Q: The target is an immunity protein YezG family protein from Pararhizobium, and the chain used may be only one domain of it. Target sequence: MATLDSPAEIYNHVFDALLMLPEGDWLEIHLHADVDDGSVGLTADYRTNTDSTENLDVRKLDHSVSKAIRDLRRIMAGSTGKEWTKAHFLLKRSGEYSVHFD
The binder is a nanobody of 118 residues. Starting sequence: QVQLVEYGGGSVQAGGYLRLSCVASGSGLFLRTMGWYRQAPGKERELVASITSRGSTNYADSVKGRFTISRDNAKNTVYLQMNSLKPEDTAVYYCAAALGFRSSFDYWGQGTQVTVSS

Backbone model:
């Protein structure tokens, strides 16, 4: 896979991959990443309009997602000087998204 | 809420060209599929072209080779380059967008008129 060069391209890649995981109707998809120098740990779930939360099997995500998230961390460290260790990707059914870093 | 606004419509002579653009409102939007539909008076709305966030395209047979769809994901903008325009291309052109895999589009613009005179 070619290196993704911008946060926008990386977000696009991550969300496109996340859309493939849910098997039913959903209102929100959440991806949580724990990142350090040697690893990326991922968990994911989606939420429905019936107050249920369903776990998603992140093992089904292409390995390029983990690489994209590490690339995002590298790019942001270069531009902001900060190295976050956690990222939370939220995609709503509306297409609105957010990404938060700790 | 997603809002789509079309630009670039107008009048042109047959054989001419136009470029349409459509901007989705707001920051933090992921719209997996964007596209263009058109509707001539008395006719059903028809797909002209669509493009996914990864760049996969689909075109109506009537426009293949003449129209090119493209998008800028960072700007949430989709473009339609219309070359070799014909009077039969006269229609209101609508921008459309969808998040997921549904066959229907979730969001629609108000439309922009394209008129091609002989």
């Amino acid at each position: 896979m070619a290196t993704l060069d911008s946060p926008a391209e990386i977000y696009n890649h991550v969300f496109d991959a996340l859309l493939m995981l849910p098997e039913g109707d959903w209102l929100e998809i959440h991806l949580h990443a724990d990142v350090d120098d040697g690893s990326v740990g991922l968990t994911a779930d989606y939420r429905t309009n019936t107050d249920s939360t369903e776990n998603l099997d992140v093992r089904k995500l292409d390995h390029s997602v983990s690489k994209a998230i590490r690339d995002l961390r590298r790019i942001m460290a270069g531009s902001t000087g900060k190295e976050w260790t956690k990222a939370h990707f939220l995609l709503k059914r509306s297409g609105e998204y957010s990404v938060h870093f700790d | 809420q997603v809002q789509l606004v079309e630009y670039g419509g107008g009048s042109v002579q047959a054989g001419g060209y136009l470029r349409l653009s459509c901007v989705a409102s707001g920051s933090g939007l992921f719209l997996r599929t964007m596209g263009w539909y058109r509707q001539a008076p008395g006719k059903e709305r028809e797909l002209v072209a669509s493009i996914t966030s990864r760049g996969s395209t689909n075109y109506a047979d009537s426009v293949k080779g003449r129209f090119t769809i493209s998008r800028d994901n960072a700007k949430n903008t989709v473009y339609l380059q219309m070359n070799s325009l014909k009077p039969e291309d006269t229609a209101v052109y609508y921008c459309a967008a969808a998040l997921g895999f549904r066959s229907s589009f979730d969001y629609w613009g108000q439309g922009t008129q394209v008129t091609v005179s002989s």
Where does the binder sit, and how firm is the evidence?

A: It covers a surface built from helices, strands and loops. The helices offer Asn12, His13, Phe15, Asp16, Leu19 and Met20; the strands offer Leu91, Gly95, Glu96 and Tyr97; the loops add Pro22, Asp25, Trp26, Arg93 and Ser94. So greasy and aromatic patches lie beside charges of both signs. All three CDRs of the binder reach this surface. These effects are not laboratory measurements: both the structures and the verdicts on binding are computed, the latter by scoring the modelled interface. Numbers simply count along each chain, not along an antibody scheme.

Q: Start in CDR3. Tyr107 of the binder lies against the target's Ser94 and its side chain hydrogen-bonds to that residue's backbone. Does Y107M weaken binding?

A: Yes, it is predicted to. The methionine only grazes Ser94, and the hydrogen bond is gone. A likely reason is that methionine's side chain has no hydroxyl to replace the one tyrosine carries. The working design keeps Tyr107.

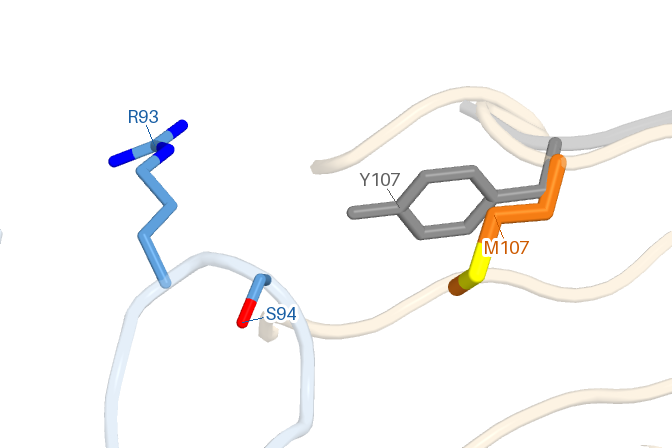
Close-up of Y107M, with the old side chain in gray, the new one in orange and the target's Arg93 and Ser94 in blue. Each close-up shows one of several predicted models, with close polar atoms joined by dashes; the text counts only contacts that most of the models share.

Q: Two more CDR3 positions change together. Leu99 touches the target's Leu19, Trp26, Leu91, Arg93 and Gly95, while Phe101 rests on Leu19. Evaluate L99I/F101R: better binder, worse binder, or equivalent?

A: Better binder, by a large predicted margin. Ile99 makes fewer contacts, keeping to Ser94 and Gly95, while Arg101 reaches Met20. The binder's framework residue Asn73 also gains contact with the target's Asn12. Perhaps arginine's long, charged side chain suits this exposed edge better than a greasy ring, but the two mutations arrive together, so neither can claim the gain. Both enter the working design.

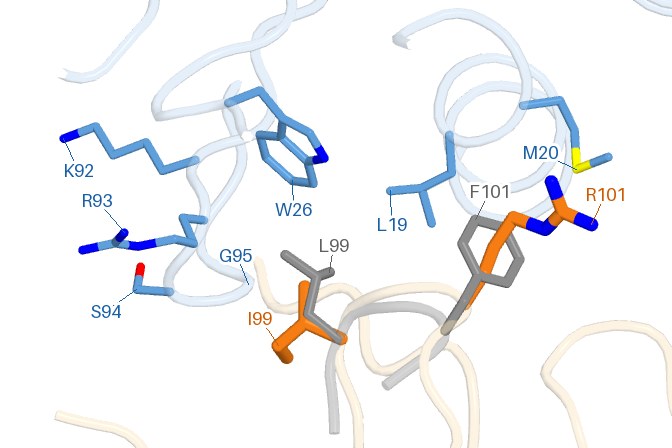
Close-up of L99I/F101R beside the target's Leu19, Met20, Trp26, Lys92, Arg93, Ser94 and Gly95.

Q: Now a pair spanning two loops. Arg32 in CDR1 forms a salt bridge with the target's Asp16 and lies against Leu19; Tyr107 still holds the backbone of Ser94. Does R32S/Y107N reduce binding to the target?

A: Yes, a large reduction is predicted. Ser32 has only a marginal touch on Leu19, and Asn107 finds no steady partner. Leu29 of the binder picks up Gly95, but Asn73 lets go of Asn12. Serine is short and uncharged, so it plausibly cannot replace arginine's salt bridge. How much of the loss belongs to each mutation is unclear. The working design stays unchanged.

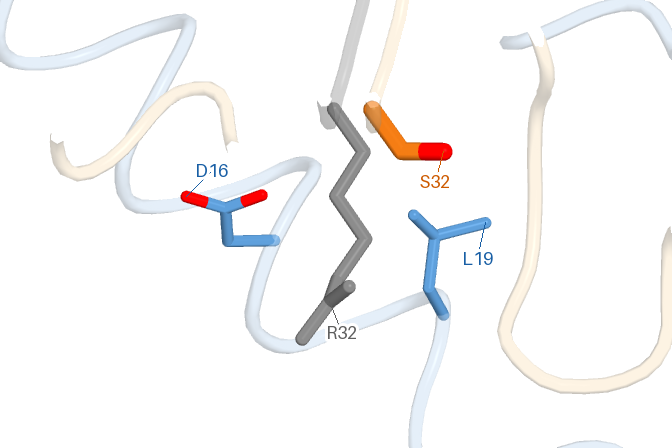
Close-up of R32S, part of the double mutant, with the target's Asp16 and Leu19.

Q: Next to that arginine's loop neighbours: Leu29, also in CDR1, rests on the target's Glu96. Does L29Q weaken binding?

A: Yes, binding is predicted to be weaker. Yet Gln29 still lies against Glu96, so the listed contacts do not explain the loss. Glutamine is more polar than leucine, but whether that is the cause remains open. Leu29 is retained.

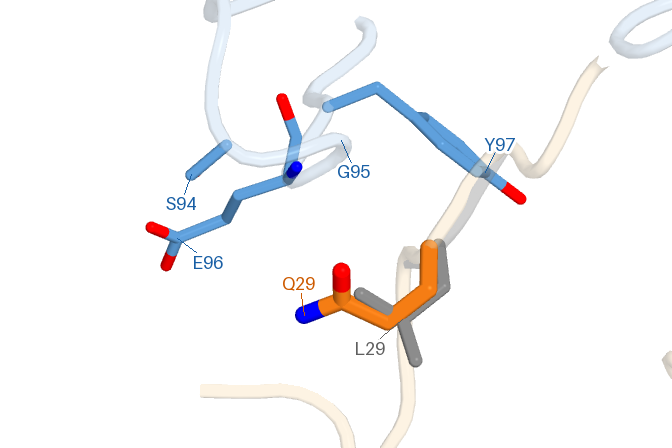
Close-up of L29Q with the target's Ser94, Gly95, Glu96 and Tyr97.

Q: Phe30 in CDR1 nestles among the target's Asn12, Phe15, Asp16, Leu19 and Leu91, and its backbone pairs with that of Gly95. Evaluate F30Y: better binder, worse binder, or equivalent?

A: Better binder, according to the prediction. Tyr30 keeps the backbone pairing and most of the packing, though it drops Leu19, and it adds a hydrogen bond to Asp16. Arg32 loses its salt bridge with that same aspartate. The likely benefit is that tyrosine retains an aromatic ring while its hydroxyl gives Asp16 a polar partner. F30Y joins the working design.

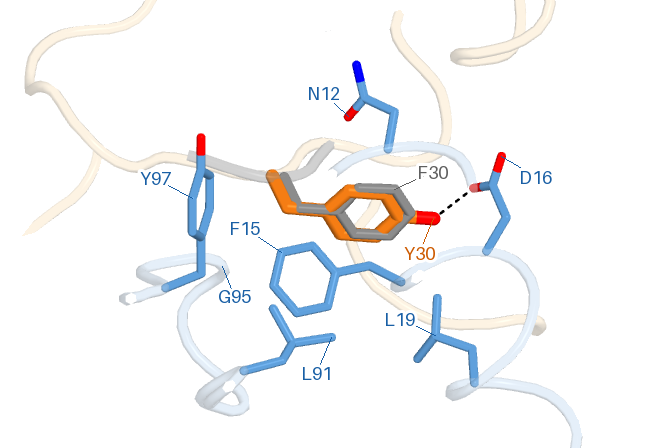
Close-up of F30Y with the target's Asn12, Phe15, Asp16, Leu19, Leu91, Gly95 and Tyr97.

Q: Two CDR1 positions change at once. Gly28 makes a backbone-to-backbone hydrogen bond with the target's Tyr97, and Tyr30 has the contacts just described. Does G28K/Y30I reduce binding to the target?

A: Yes, and the predicted drop is large. The model cannot place the mutant reliably, so there are no new contacts to interpret. Isoleucine lacks both the ring and the hydroxyl of tyrosine, which may contribute, but this pair cannot separate that from the effect of Lys28. Gly28 and Tyr30 remain.

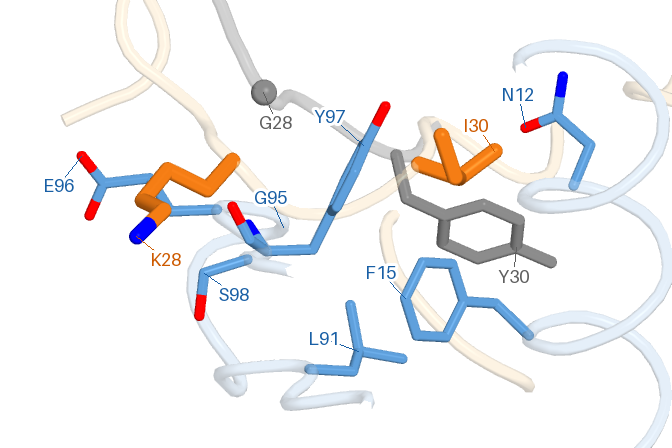
Close-up of G28K/Y30I laid onto the earlier design's pose, with the target's Asn12, Phe15, Leu91, Gly95, Glu96, Tyr97 and Ser98.

Q: Over in CDR2, Arg54 leans on the target's Asp16. Does R54S weaken binding?

A: No, binding is predicted to be about the same. Ser54 makes only slight contact with Asp16, so the arginine's packing there seems to be worth little in this design. With no gain to bank, Arg54 stays in the working design.

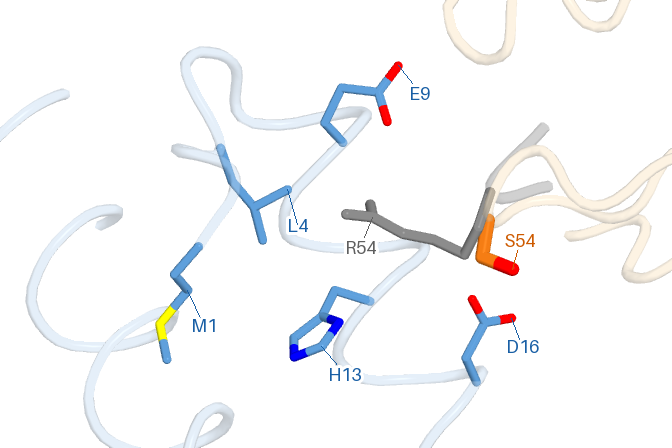
Close-up of R54S with the target's Met1, Leu4, Glu9, His13 and Asp16.

Q: Another pair joins CDR1 to CDR3. Tyr30 is as before; Arg101 now touches the target's Leu19 and Met20, and its side chain hydrogen-bonds to the backbone of Pro22. Evaluate Y30L/R101M: better binder, worse binder, or equivalent?

A: Worse binder, by a wide predicted margin. Again no trustworthy placement emerges, so the new contacts are unknown. Both replacements are greasy and uncharged, and neither can supply the hydrogen bond its predecessor makes. That may matter, but the blame cannot be divided between them. Neither is carried forward.

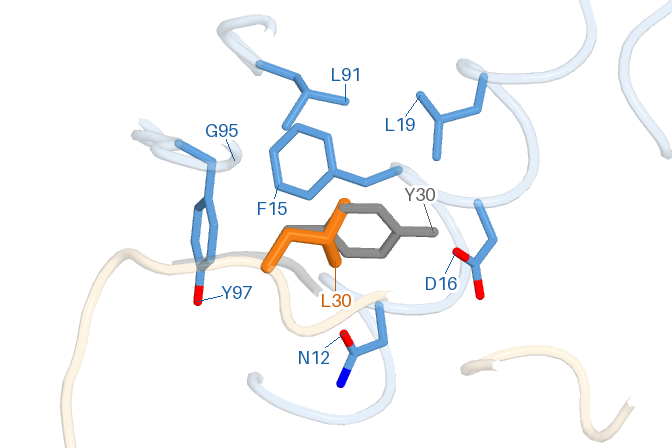
Close-up of Y30L, part of the double mutant, with the target's Asn12, Phe15, Asp16, Leu19, Leu91, Gly95 and Tyr97.

Q: What about position 30 on its own, with a small polar side chain? Does Y30N reduce binding to the target?

A: Yes, strongly, in the prediction. The mutant has no dependable modelled pose, so its contacts cannot be read. This time a single mutation is responsible. Asparagine is polar but has no aromatic ring, which suggests that polarity alone is not enough beside Phe15 and Leu91. Tyr30 holds its place.

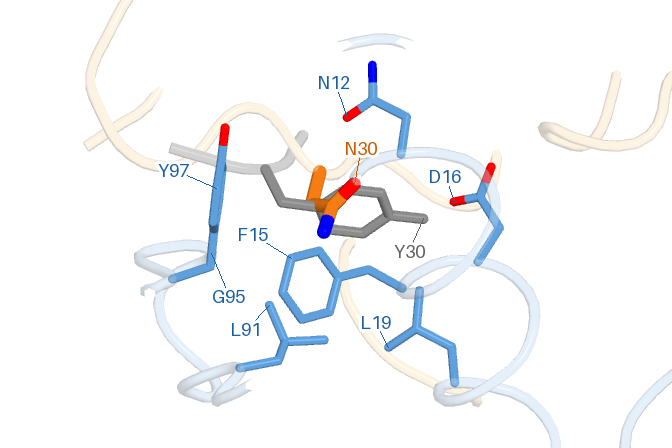
Close-up of Y30N with the target's Asn12, Phe15, Asp16, Leu19, Leu91, Gly95 and Tyr97.

Q: Gly28 can be tested alone too. It has no side chain, and its backbone pairs with that of the target's Tyr97. Does G28I weaken binding?

A: Yes, the predicted loss is large. Oddly, the backbone hydrogen bond survives, Ile28 adds packing against Tyr97, and the binder's Arg102 gains a salt bridge with Asp25. The contacts therefore look richer while the verdict is much poorer. Added bulk at a glycine may carry a cost that they do not show. The working design keeps Gly28.

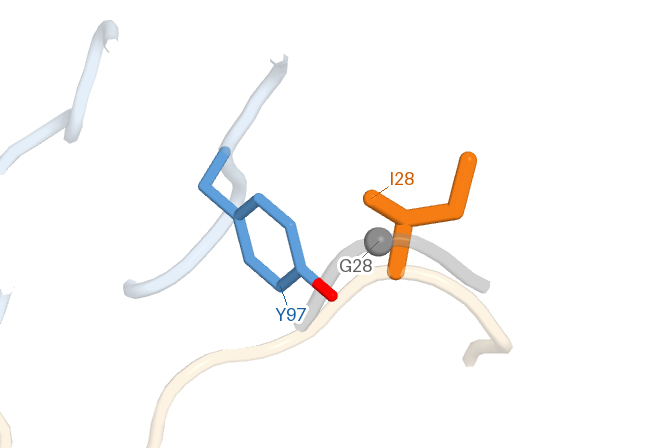
Close-up of G28I with the target's Tyr97.

Q: Back to CDR3, where Ile99 touches the target's Ser94 and Gly95. Evaluate I99V: better binder, worse binder, or equivalent?

A: Better binder, the prediction says. Val99 keeps Gly95 but gives up Ser94, and Arg101 no longer rests on Leu19. Fewer contacts cannot account for an improvement. One possibility is that the slightly smaller side chain fits more comfortably, though this is only a guess. I99V is carried into the working design.

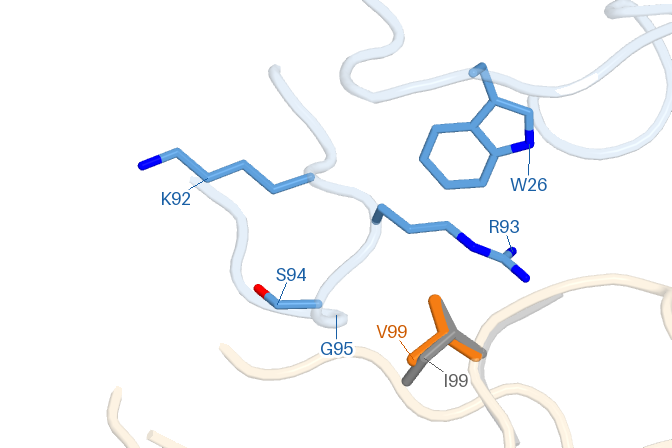
Close-up of I99V with the target's Trp26, Lys92, Arg93, Ser94 and Gly95.

Q: Arg32 in CDR1 now lies against the target's Leu19, without its former salt bridge. Does R32L reduce binding to the target?

A: Yes, it is predicted to do so severely. Leu32 has no steady contact, and the whole pose shifts. Ser27 and Leu31 of the binder find new neighbours in Glu96, Phe15 and Asp16, but Gly28 loses its backbone bond to Tyr97, Leu29 leaves Gly95 and Tyr30 leaves Phe15. Greasiness alone evidently does not replace arginine here; its length or charge may matter. Arg32 is kept.

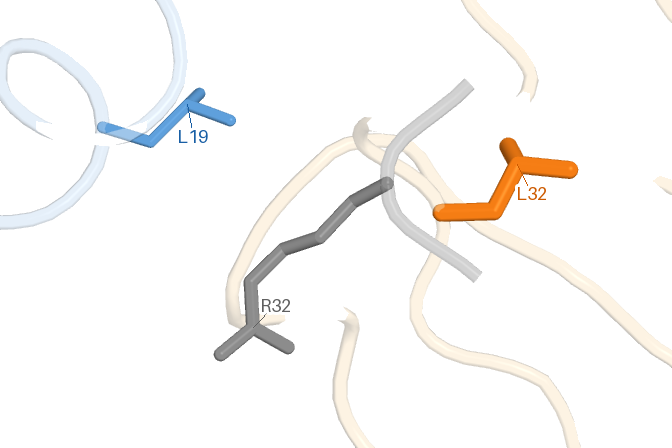
Close-up of R32L with the target's Leu19.

Q: Tyr30 now touches the target's Leu19 and Tyr97 as well as its earlier partners. In CDR3, Arg102 forms a salt bridge with Asp25 but sits near the like-charged Arg93. Does Y30R/R102G weaken binding?

A: Yes, with a large predicted loss. Arg30 forms a salt bridge with Asp16, hydrogen-bonds to Asn12 and keeps the backbone pairing with Gly95, yet it loses the packing on Leu19 and Leu91. Gly102 has no steady contact, although the binder's Asp106 gains a salt bridge with Arg93. Charge apparently does not make up for a lost aromatic ring, with the caveat that two mutations are mixed. Neither is adopted.

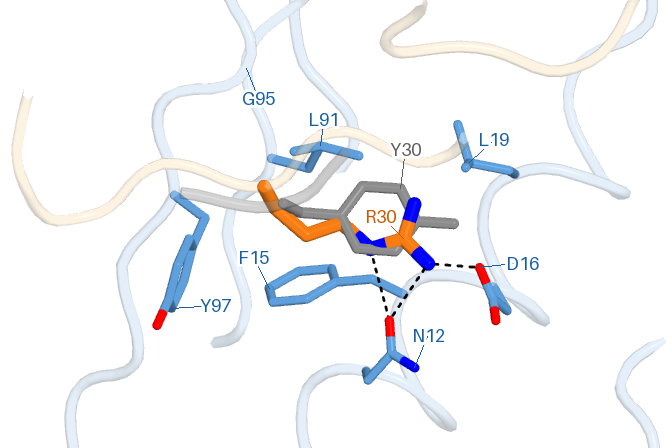
Close-up of Y30R, part of the double mutant, with the target's Asn12, Phe15, Asp16, Leu19, Leu91, Gly95 and Tyr97.

Q: Try the opposite charge at position 30, along with the loss of the side chain that bonds to the backbone of Ser94. Evaluate Y30D/Y107G: better binder, worse binder, or equivalent?

A: Worse binder, and by a lot in the prediction. No reliable pose is found. Asp30 would bring a negative charge towards the target's negative Asp16, a plausible source of repulsion, while Gly107 has no side chain to bond with. The shares of the damage stay unknown, and both tyrosines remain.

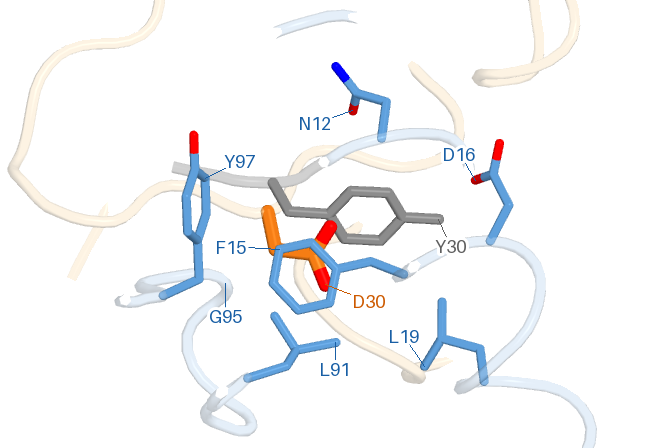
Close-up of Y30D, part of the double mutant, laid onto the earlier design's pose with the target's Asn12, Phe15, Asp16, Leu19, Leu91, Gly95 and Tyr97.

Q: Arg102 can also be changed alone. Does R102Y reduce binding to the target?

A: No, predicted binding holds at about the same level. Tyr102 makes no steady contact, so the salt bridge with Asp25 is lost, but so is the arginine's closeness to Arg93. Asp106 pairs with Arg93 instead, while Tyr30 and Arg101 each lose a contact with Leu19. These gains and losses may roughly cancel. The working design retains Arg102.

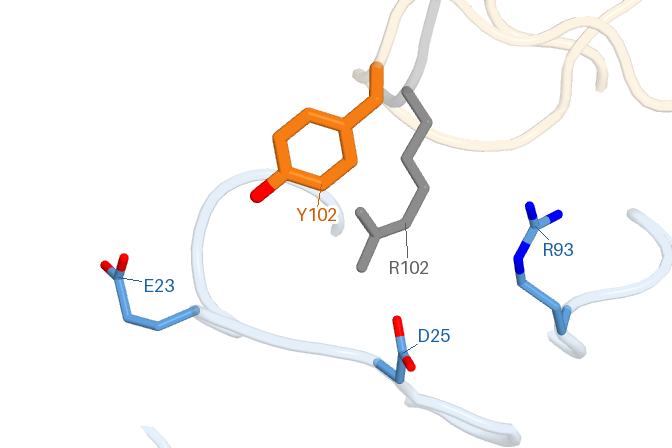
Close-up of R102Y with the target's Glu23, Asp25 and Arg93.

Q: And Tyr107 alone, replaced by a small greasy residue? Does Y107V weaken binding?

A: Yes, by a large predicted amount. Val107 scarcely meets Ser94 and cannot make the side-chain hydrogen bond. Contacts elsewhere go too: Leu29 with Gly95, Arg54 with Asp16, and Asn73 with Asn12. Losing the hydrogen bond is the likeliest local reason. Tyr107 stays.

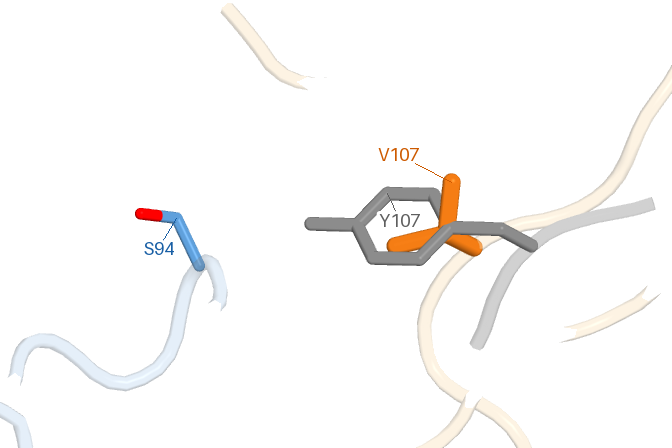
Close-up of Y107V with the target's Ser94.

Q: In CDR2, Arg54 now has a salt bridge with the target's Asp16 as well as packing against it. Evaluate R54K: better binder, worse binder, or equivalent?

A: Equivalent, as far as the prediction can tell. Lys54 keeps both interactions with Asp16 and adds a hydrogen bond to His13. Since the positive charge is preserved, little change is unsurprising. The extra bond brings no visible benefit, and Arg54 is retained.

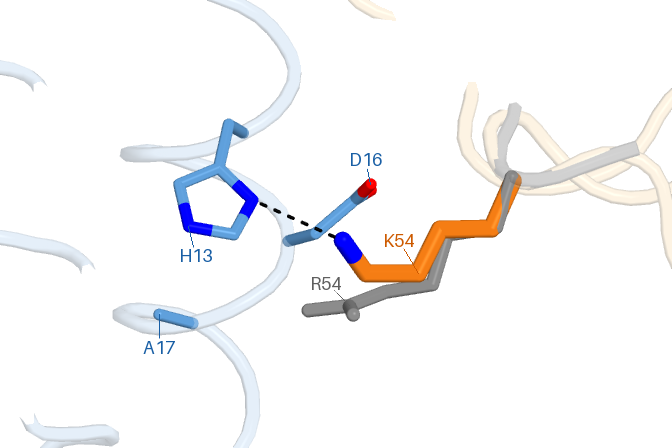
Close-up of R54K with the target's His13, Asp16 and Ala17.

Q: Gly100, in the middle of CDR3, has only a faint touch on the target's Leu19. Does G100L reduce binding to the target?

A: Yes, a plain reduction is predicted. Leu100 does gain packing on Leu19 and Trp26. Meanwhile Arg32 loses Leu19, and Arg101 loses both its hydrogen bond to the backbone of Leu19 and its contact with Met20. The added bulk probably disturbs these neighbours more than it helps. Gly100 remains.

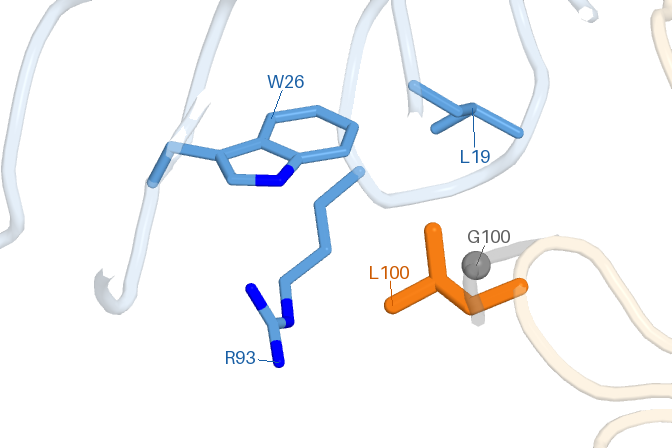
Close-up of G100L with the target's Leu19, Trp26 and Arg93.

Q: Which design is the overall best, then?

A: The working design carrying F30Y, L99V and F101R relative to the start, with position 99 having passed through isoleucine. It is predicted to bind far better than the starting nanobody, and its modelled interface is confident, though real binding remains untested. Final sequence: QVQLVEYGGGSVQAGGYLRLSCVASGSGLYLRTMGWYRQAPGKERELVASITSRGSTNYADSVKGRFTISRDNAKNTVYLQMNSLKPEDTAVYYCAAAVGRRSSFDYWGQGTQVTVSS

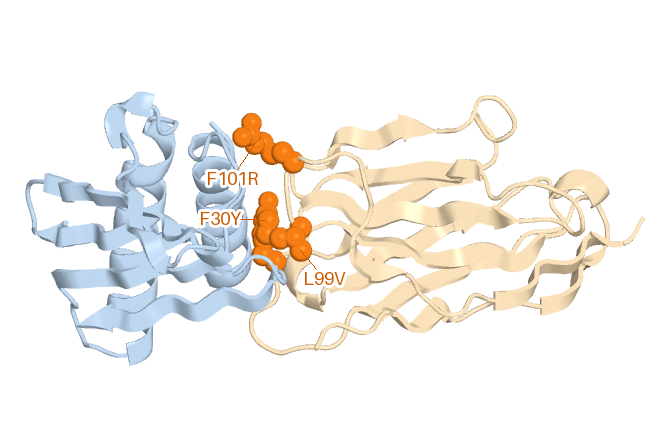
The whole final complex, with the target in pale blue, the binder in pale orange and the side chains that differ from the start shown as orange spheres.

Q: What does this target want from a binder?

A: The predictions favor an aromatic side chain with a hydroxyl at position 30, set among Asn12, Phe15, Asp16, Leu19, Leu91 and Tyr97. Phenylalanine works there but less well; asparagine alone is much worse, and every pair that replaces Tyr30 with a greasy or charged residue also fails badly. At position 107 they favor tyrosine, whose side chain bonds to the backbone of Ser94: methionine and valine each cost binding on their own.

Arginine is favored at position 32 near Leu19, since leucine is far worse alone and serine is far worse in a pair. Leucine beats glutamine at 29. Glycine is preferred at 28 and 100, where isoleucine and leucine respectively do harm despite adding contacts. At 99, a compact valine beats isoleucine. Arginine at 101 looks promising by Met20 and Pro22, but it has only been tested alongside other changes, so its own value is unproven.

Positions 54 and 102 are more forgiving: serine or lysine at the first, and tyrosine at the second, leave the prediction about level. What to avoid is trading away the ring at 30 or the hydrogen bond at 107, and adding bulk at the two glycines. A longer list of contacts is not by itself a sign of a better binder.